The target was a bacterial O-methyltransferase with this sequence: MRGRLSSGPRAPVPCTRASVPTCPSPSDSSGASPSDMTATSRAVSAEHFAYLSSRTAGDDEFLVDLKRAAAAADIPAIWISPEQASLMQILLRLHGAQEVVEVGTLAGYSAIAMARALPEAGRVRTIEVKGRHADFAEDWIGRSDVAGRIEVLRGRALDVLPGLAADSADAVFIDADKESYVGYLAESLRIVRRGGLIMVDNAFAFGRLLEEDCTDPDVEAVRVFNDHMAGVHDLQSIIVPIGDGLWVGVKL

The starting design was a 65-residue minibinder: GRGKTREEREEEFRLYKLATRLINESERLLEANRGNPDFPPEVREQAYRLYDRARAYMRWYDEYN

In silico complex, binder last:
Amino acid sequence: MRGRLSSGPRAPVPCTRASVPTCPSPSDSSGASPSDMTATSRAVSAEHFAYLSSRTAGDDEFLVDLKRAAAAADIPAIWISPEQASLMQILLRLHGAQEVVEVGTLAGYSAIAMARALPEAGRVRTIEVKGRHADFAEDWIGRSDVAGRIEVLRGRALDVLPGLAADSADAVFIDADKESYVGYLAESLRIVRRGGLIMVDNAFAFGRLLEEDCTDPDVEAVRVFNDHMAGVHDLQSIIVPIGDGLWVGVKL
Amino acid sequence: GRGKTREEREEEFRLYKLATRLINESERLLEANRGNPDFPPEVREQAYRLYDRARAYMRWYDEYN
């Protein structure tokens, strides 16, 4: 049984079957257990994410080429999705952000996406510990339409972040090793000005946040961070359930 | 110096390159089907499992190399 769903791939007329929900019986809604319901939100399925992805702009040719080149250079494809990039761009535009700090450059995809949402005088400073990744990112940033807006800072983020001045950034995006997230947040709260934006990737722990008996150190580190984040009184925050869960917070 | 033989270091790097390739192939498949309602859920789940396992090896390698 291969999980093939359907009454047959090419026989049935789809619009006459499930499209009228036909779940005609009230038992469908009355049969839902309390654990299947939220007070104010509905469950979001893989099909909902396919729907919203089809209505969200994807990568342009430059970013497609960047991803292809990263693959050819054996850089791992662990960048954010176009939908998450779009949300982050919207937040930066609404905030009027000019100075952005990023922890974790990788291939430079998110740095470029964020820089595109800044005014001409805006700047993204993005931190990368691996020289090979930093070299790749600097090359592709230099070819981009935002070359003058991005600076790659090389080194371990916990060594680099203390050199950044307090209250000097409008936004911080954290997307690096999960074990250090509490430390990155502490530095980010110092660096970002009051009213500034903090975004943290992977709040859903690679789709594994809610697994019982999980022993993966990354999953545990994210759970610990999520509990910590929820207790930070200086920050009004929420997890936005897009991508692998994006924390969005404003420093009070 | 770390007590590893040259052969052991070469094998670990070979596995790191394989993990990177698996990450990249899985991501390419997922991206090619971005927004596709006909993408089979079992294939999508398998792609994520391969992605997650390869990423775990990559993280281990980075910590110890």

The site centred on the target loop from D74 to W79, with S53 and E83 to one side and K130, E179, F206, D216 and D218 to the other. The binder laid two helices across it, joined by a loop that also reached the target. All structures and binding outcomes here were predicted by a model, and none was measured. Each design was made from the running best, initially the starting sequence, and compared with it.

I23W, in binder helix 1, underperformed in silico. Isoleucine had rested against target P76 and A77, whereas the tryptophan design could not be placed reliably. The indole was probably too bulky for a position so close to the target loop.

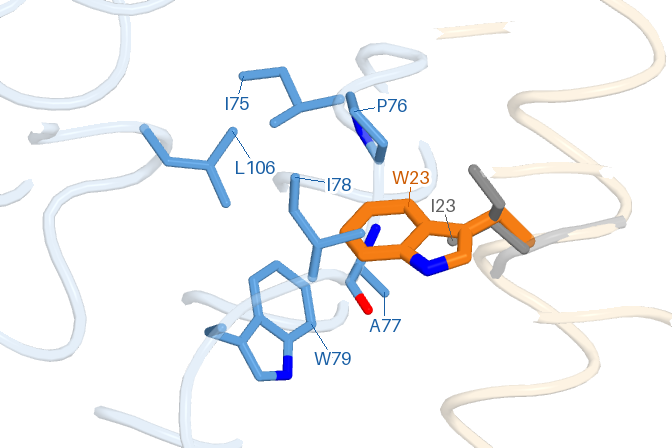
I23W laid onto the earlier pose, with the old side chain gray, the new one orange and target residues, including P76 and A77, blue. Here and below, any dashes link polar atoms that lie close in one sampled model; the text follows the consensus of the predictions, so the two can differ.

R44V, in helix 2, was inferior by the score. Arginine had leaned on target A46, and with valine the model found no dependable pose. A short, branched side chain may lack the reach, and it also suits a helix less well.

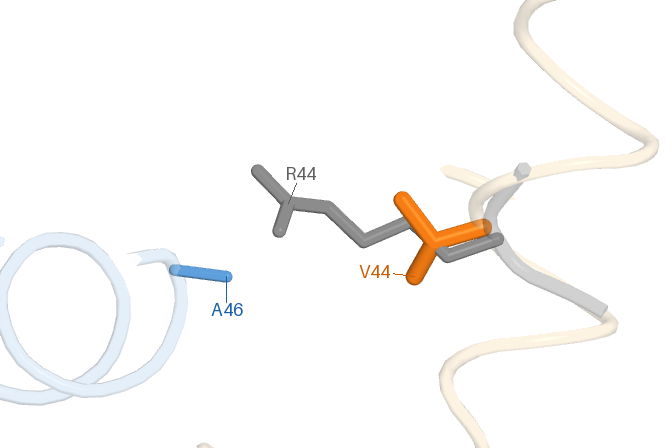
R44V laid onto the earlier pose, beside target A46.

R34E, in the binder's loop, was far less likely to bind, by the model. Arginine had formed a salt bridge with target E83, hydrogen-bonded to the backbone of S53 and T56, and touched P82. The glutamate design had no clear pose, plausibly because an acid cannot donate those bonds and would repel E83.

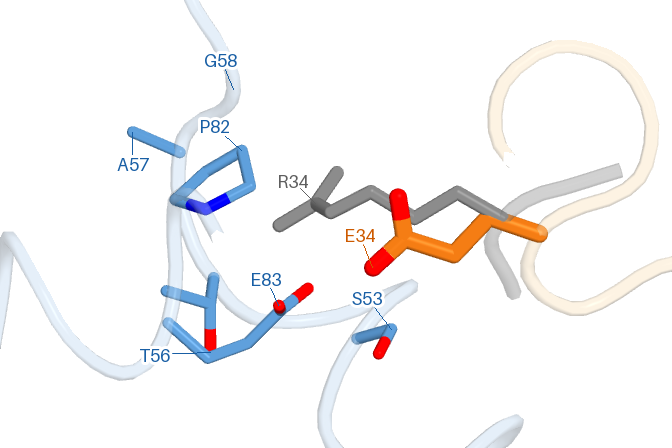
R34E on the earlier pose, among target S53, T56, P82 and E83.

E63R, near the end of helix 2, was expected to be a stronger binder. Glutamate had sat close to another acid, target E179, and arginine formed a salt bridge with it as the pose adjusted. Turning repulsion into attraction likely explained the gain. This became the running best.

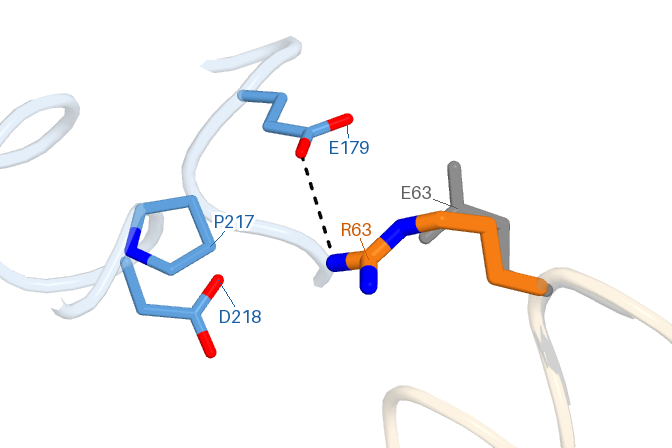
E63R with target E179, P217 and D218.

Y48E, in helix 2, was about level by the score and was not kept. Neither side chain held a consistent contact with the target in this background.

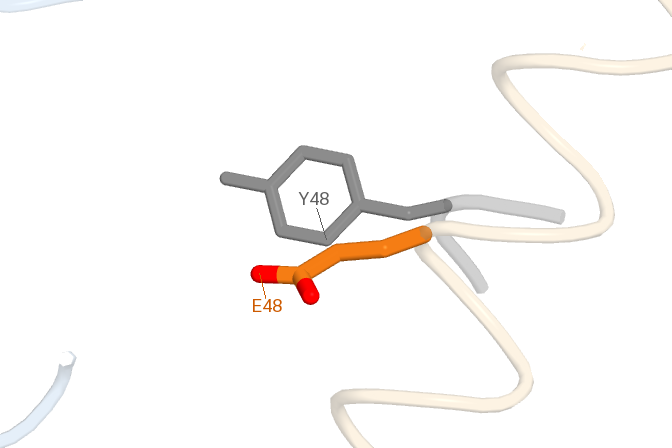
Y48E, with no target residue near enough to draw.

R34P underperformed by a wide margin in silico. Proline could supply neither arginine's salt bridge to target E83 nor its hydrogen bonds to the S53 and T56 backbone, and no reliable complex emerged. Taken with R34E, this suggested that losing arginine was costly in itself, although proline may also have distorted the binder's loop.

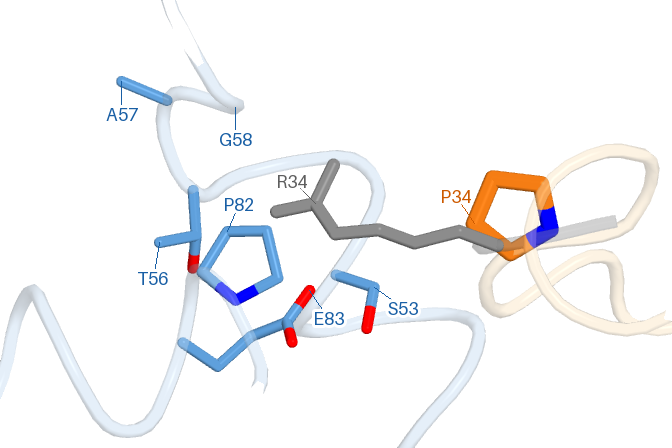
R34P on the earlier pose, near target S53, T56 and E83.

K17R+D62E was about as likely to bind as the running best, by the model, and was set aside. Position 17 in helix 1 made no lasting target contact with either base. At position 62 in helix 2, glutamate kept the salt bridge to target K130 and added some packing against it, so either acid appeared adequate.

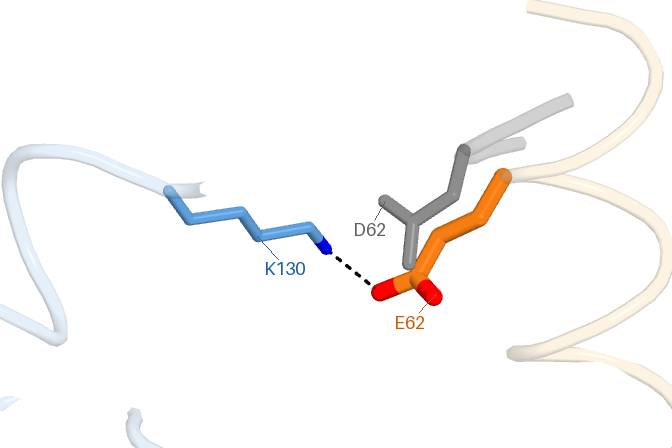
D62E beside target K130.

N24M, in helix 1, was expected to be a much weaker binder. Asparagine had hydrogen-bonded to the backbone of target I75 and A77, and the methionine design had no trustworthy placement. The small amide probably held the helix in register with the target loop, which a hydrophobic chain could not do.

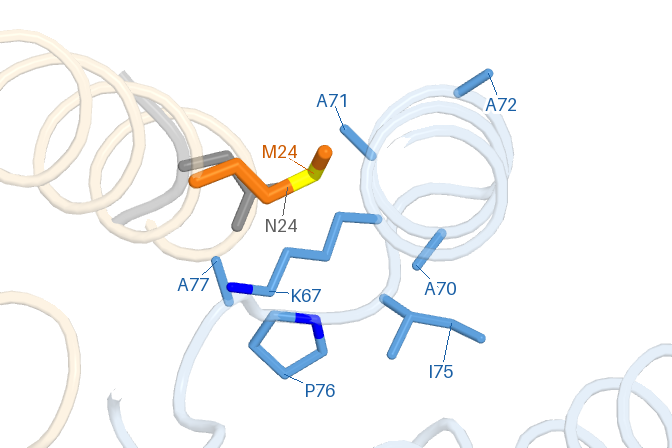
N24M on the earlier pose, with target A71, I75, P76 and A77.

E27L, also in helix 1, was inferior by the score. Glutamate had lain against target A77 and W79 and hydrogen-bonded to W79, while leucine kept only the A77 contact. The binder moved, so its I23 left target P76 and A77. New contacts from binder T20 to target I75 and from binder R21 to target D74 apparently did not compensate.

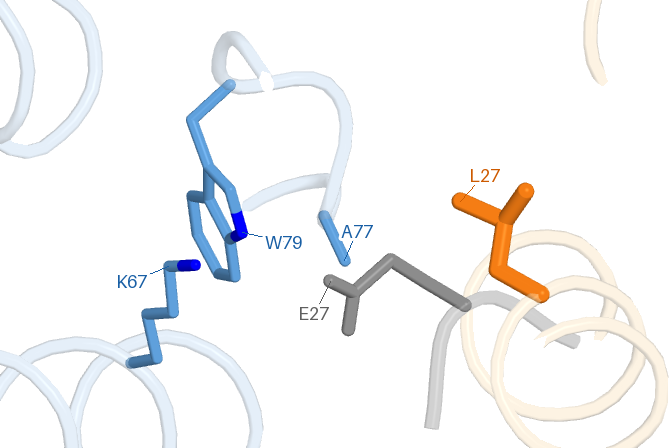
E27L with target K67, A77 and W79.

E27Y outperformed the running best in silico and was carried forward with E63R. Tyrosine preserved the packing against target A77 and W79 and the hydrogen bond to W79, and added one to K67. In the adjusted pose, binder Y16 hydrogen-bonded to target K130, while binder R34 released the target's T56 backbone. The contrast with leucine suggested that position 27 needed a polar group as well as a packing surface.

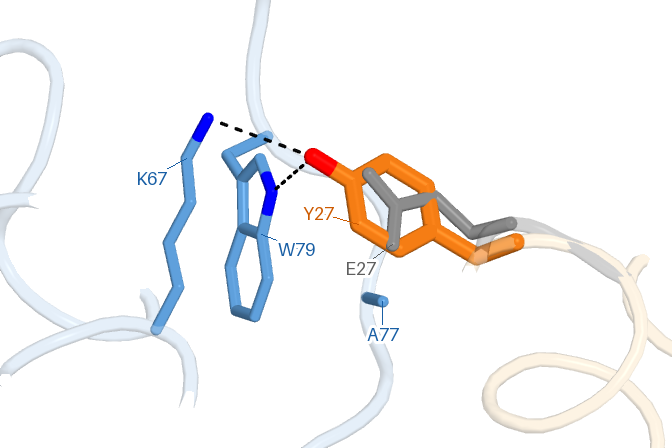
E27Y with target K67, A77 and W79, the old binder laid onto the new pose.

I23Y was far inferior by the score. Tyrosine touched target P76 and I78 where isoleucine had touched P76 and A77, and the binder took a different pose. As with tryptophan, an aromatic ring seemed too large for the original fit.

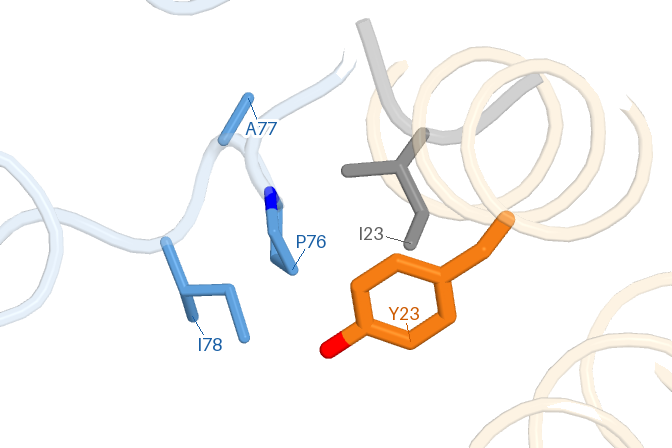
I23Y with target P76, A77 and I78.

R53L, in helix 2, performed about equally in silico and was not retained. Arginine's contact with target P14 disappeared and the pose moved, suggesting that this contact contributed little.

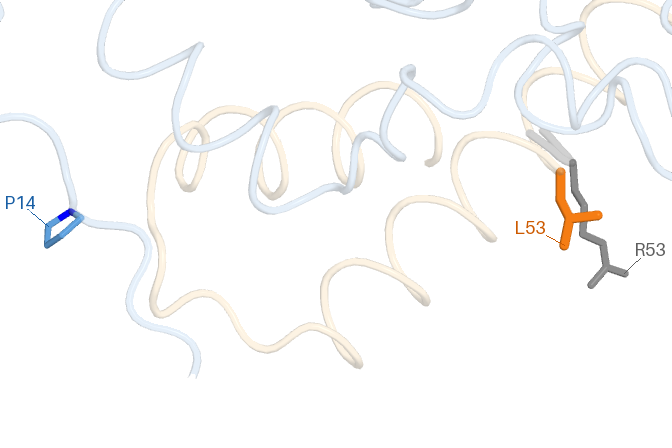
R53L beside target P14.

L15Y, in helix 1, was much less likely to bind, by the model. Neither residue engaged the target steadily, yet the binder settled in a different pose. The contacts did not explain this result, though the larger ring may have disturbed the binder's own fold.

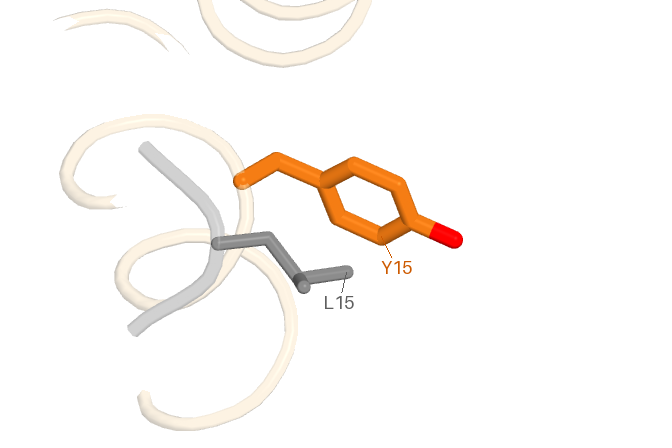
L15Y, with the old binder laid onto the new pose and no target residue close enough to show.

N24W+R53W was expected to be a far weaker binder. It replaced the amide bonded to the backbone of target I75 and A77 and the arginine touching target P14, leaving no convincing pose. The earlier N24M and R53L results made position 24 the likelier cause, but neither tryptophan was tested alone.

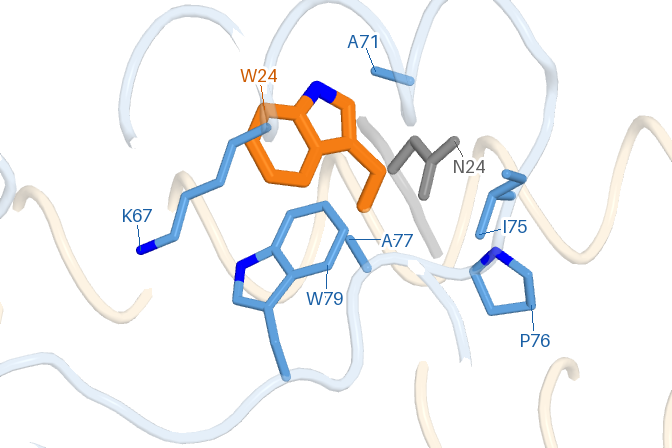
N24W on the earlier pose, among target A71, I75, A77 and W79.

W60M, in helix 2, underperformed heavily in silico. Tryptophan had lain against target A11 and P12, whereas methionine found no stable partner. As the pose moved, binder Y51 lost its hydrogen bond to the target's A77 backbone and binder R55 left target I78. Binder Y16 traded target K130 for P76 and H133, and binder T20 gained target I75. The broad ring may have helped seat the whole helix.

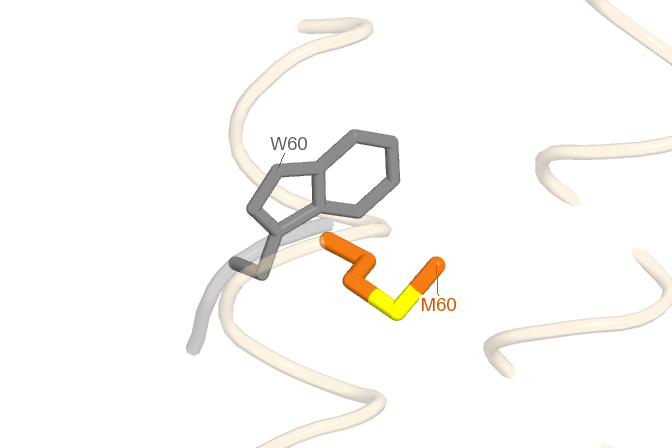
W60M, with the old binder laid onto the new pose and no target residue within drawing range.

R28F, in helix 1, was superior by the score and joined the running best. Arginine had made no regular target contact, but phenylalanine settled against K67, R68 and A71 on a target helix. The ring probably suited the alanine methyl and the hydrocarbon stems of the two bases. With the accompanying shift, binder N24 also touched target A71, and binder R44 formed a salt bridge with target E47.

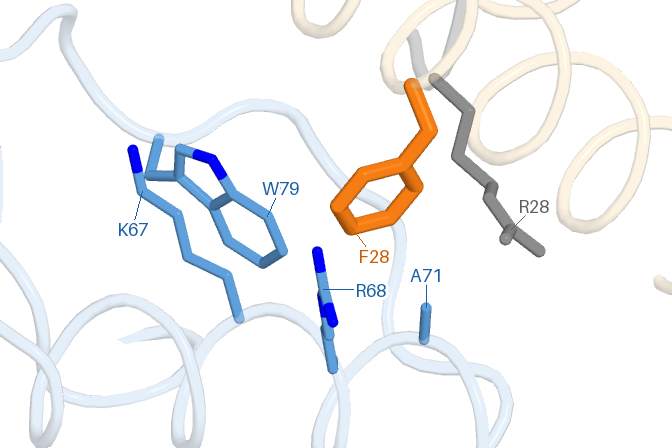
R28F with target K67, R68, A71 and W79.

N24V+R59A was far less likely to bind, by the model, and could not be positioned with confidence. Valine lacked the amide that had bonded to the backbone of target I75 and A77. Alanine, in helix 2, could not replace arginine's salt bridges to target D216 and D218 or its reach to F206. Either loss could have been responsible.

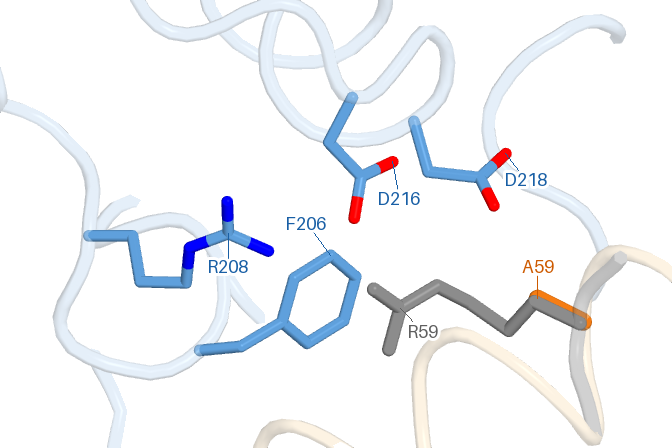
R59A on the earlier pose, near target F206, R208, D216 and D218.

T20I+R55E was expected to be a stronger binder and was kept. In helix 1, isoleucine covered target D74 and P76 as threonine had, but with a more hydrophobic surface. In helix 2, arginine had rested on target I78, while glutamate only grazed I78 and F206. The pose shifted, bringing binder R63 against target E179 and parting binder R44 from target E47. Better burial at position 20 or less positive charge near target K178 may have helped, but the substitutions were not tested separately.

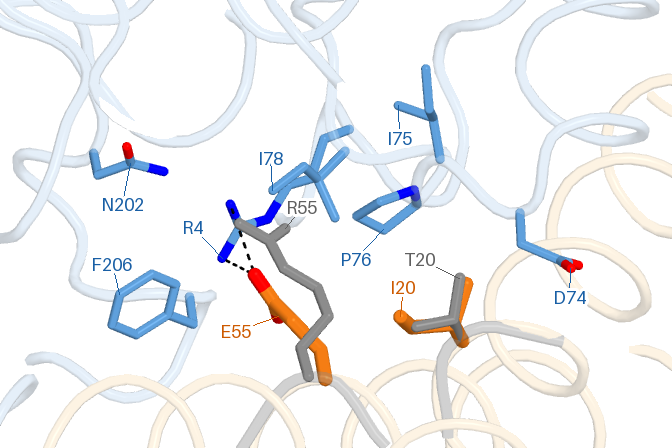
T20I+R55E with target D74, P76, I78 and F206.

The best design overall carried T20I+E27Y+R28F+R55E+E63R. It far outperformed the start in silico and had a confidently predicted interface. Its sequence was: GRGKTREEREEEFRLYKLAIRLINESYFLLEANRGNPDFPPEVREQAYRLYDRAEAYMRWYDRYN

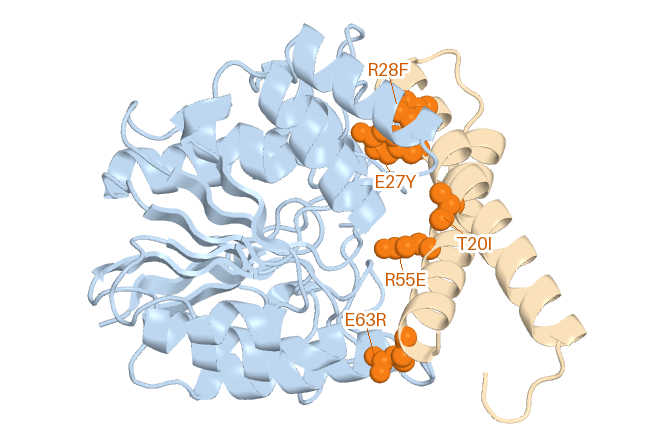
The whole final complex, with the target pale blue, the binder pale orange and side chains that differ from the start as orange spheres.

The predictions favored a binder whose first helix fitted closely along the target's D74 to W79 loop. That meant isoleucine at 23, asparagine at 24 for backbone hydrogen bonds, tyrosine at 27 for both packing and hydrogen bonding, and phenylalanine at 28 against the neighbouring target helix. Binder I20, Y51 and M58 also met the loop, although I20 was assessed only together with E55.

Around that centre, the predictions favored complementary charges: binder R34 opposite target E83, an acid at 62 opposite target K130, and binder R63 opposite target E179. Binder R59 paired with target D216 and D218, but its contribution was never isolated. The changes to avoid were large aromatics at 23, leucine at 27 and loss of N24 or R34. Binder L15, R44 and W60 also looked worth preserving, each on the evidence of one substitution, while positions 17, 48 and 53 tolerated arginine, glutamate and leucine respectively.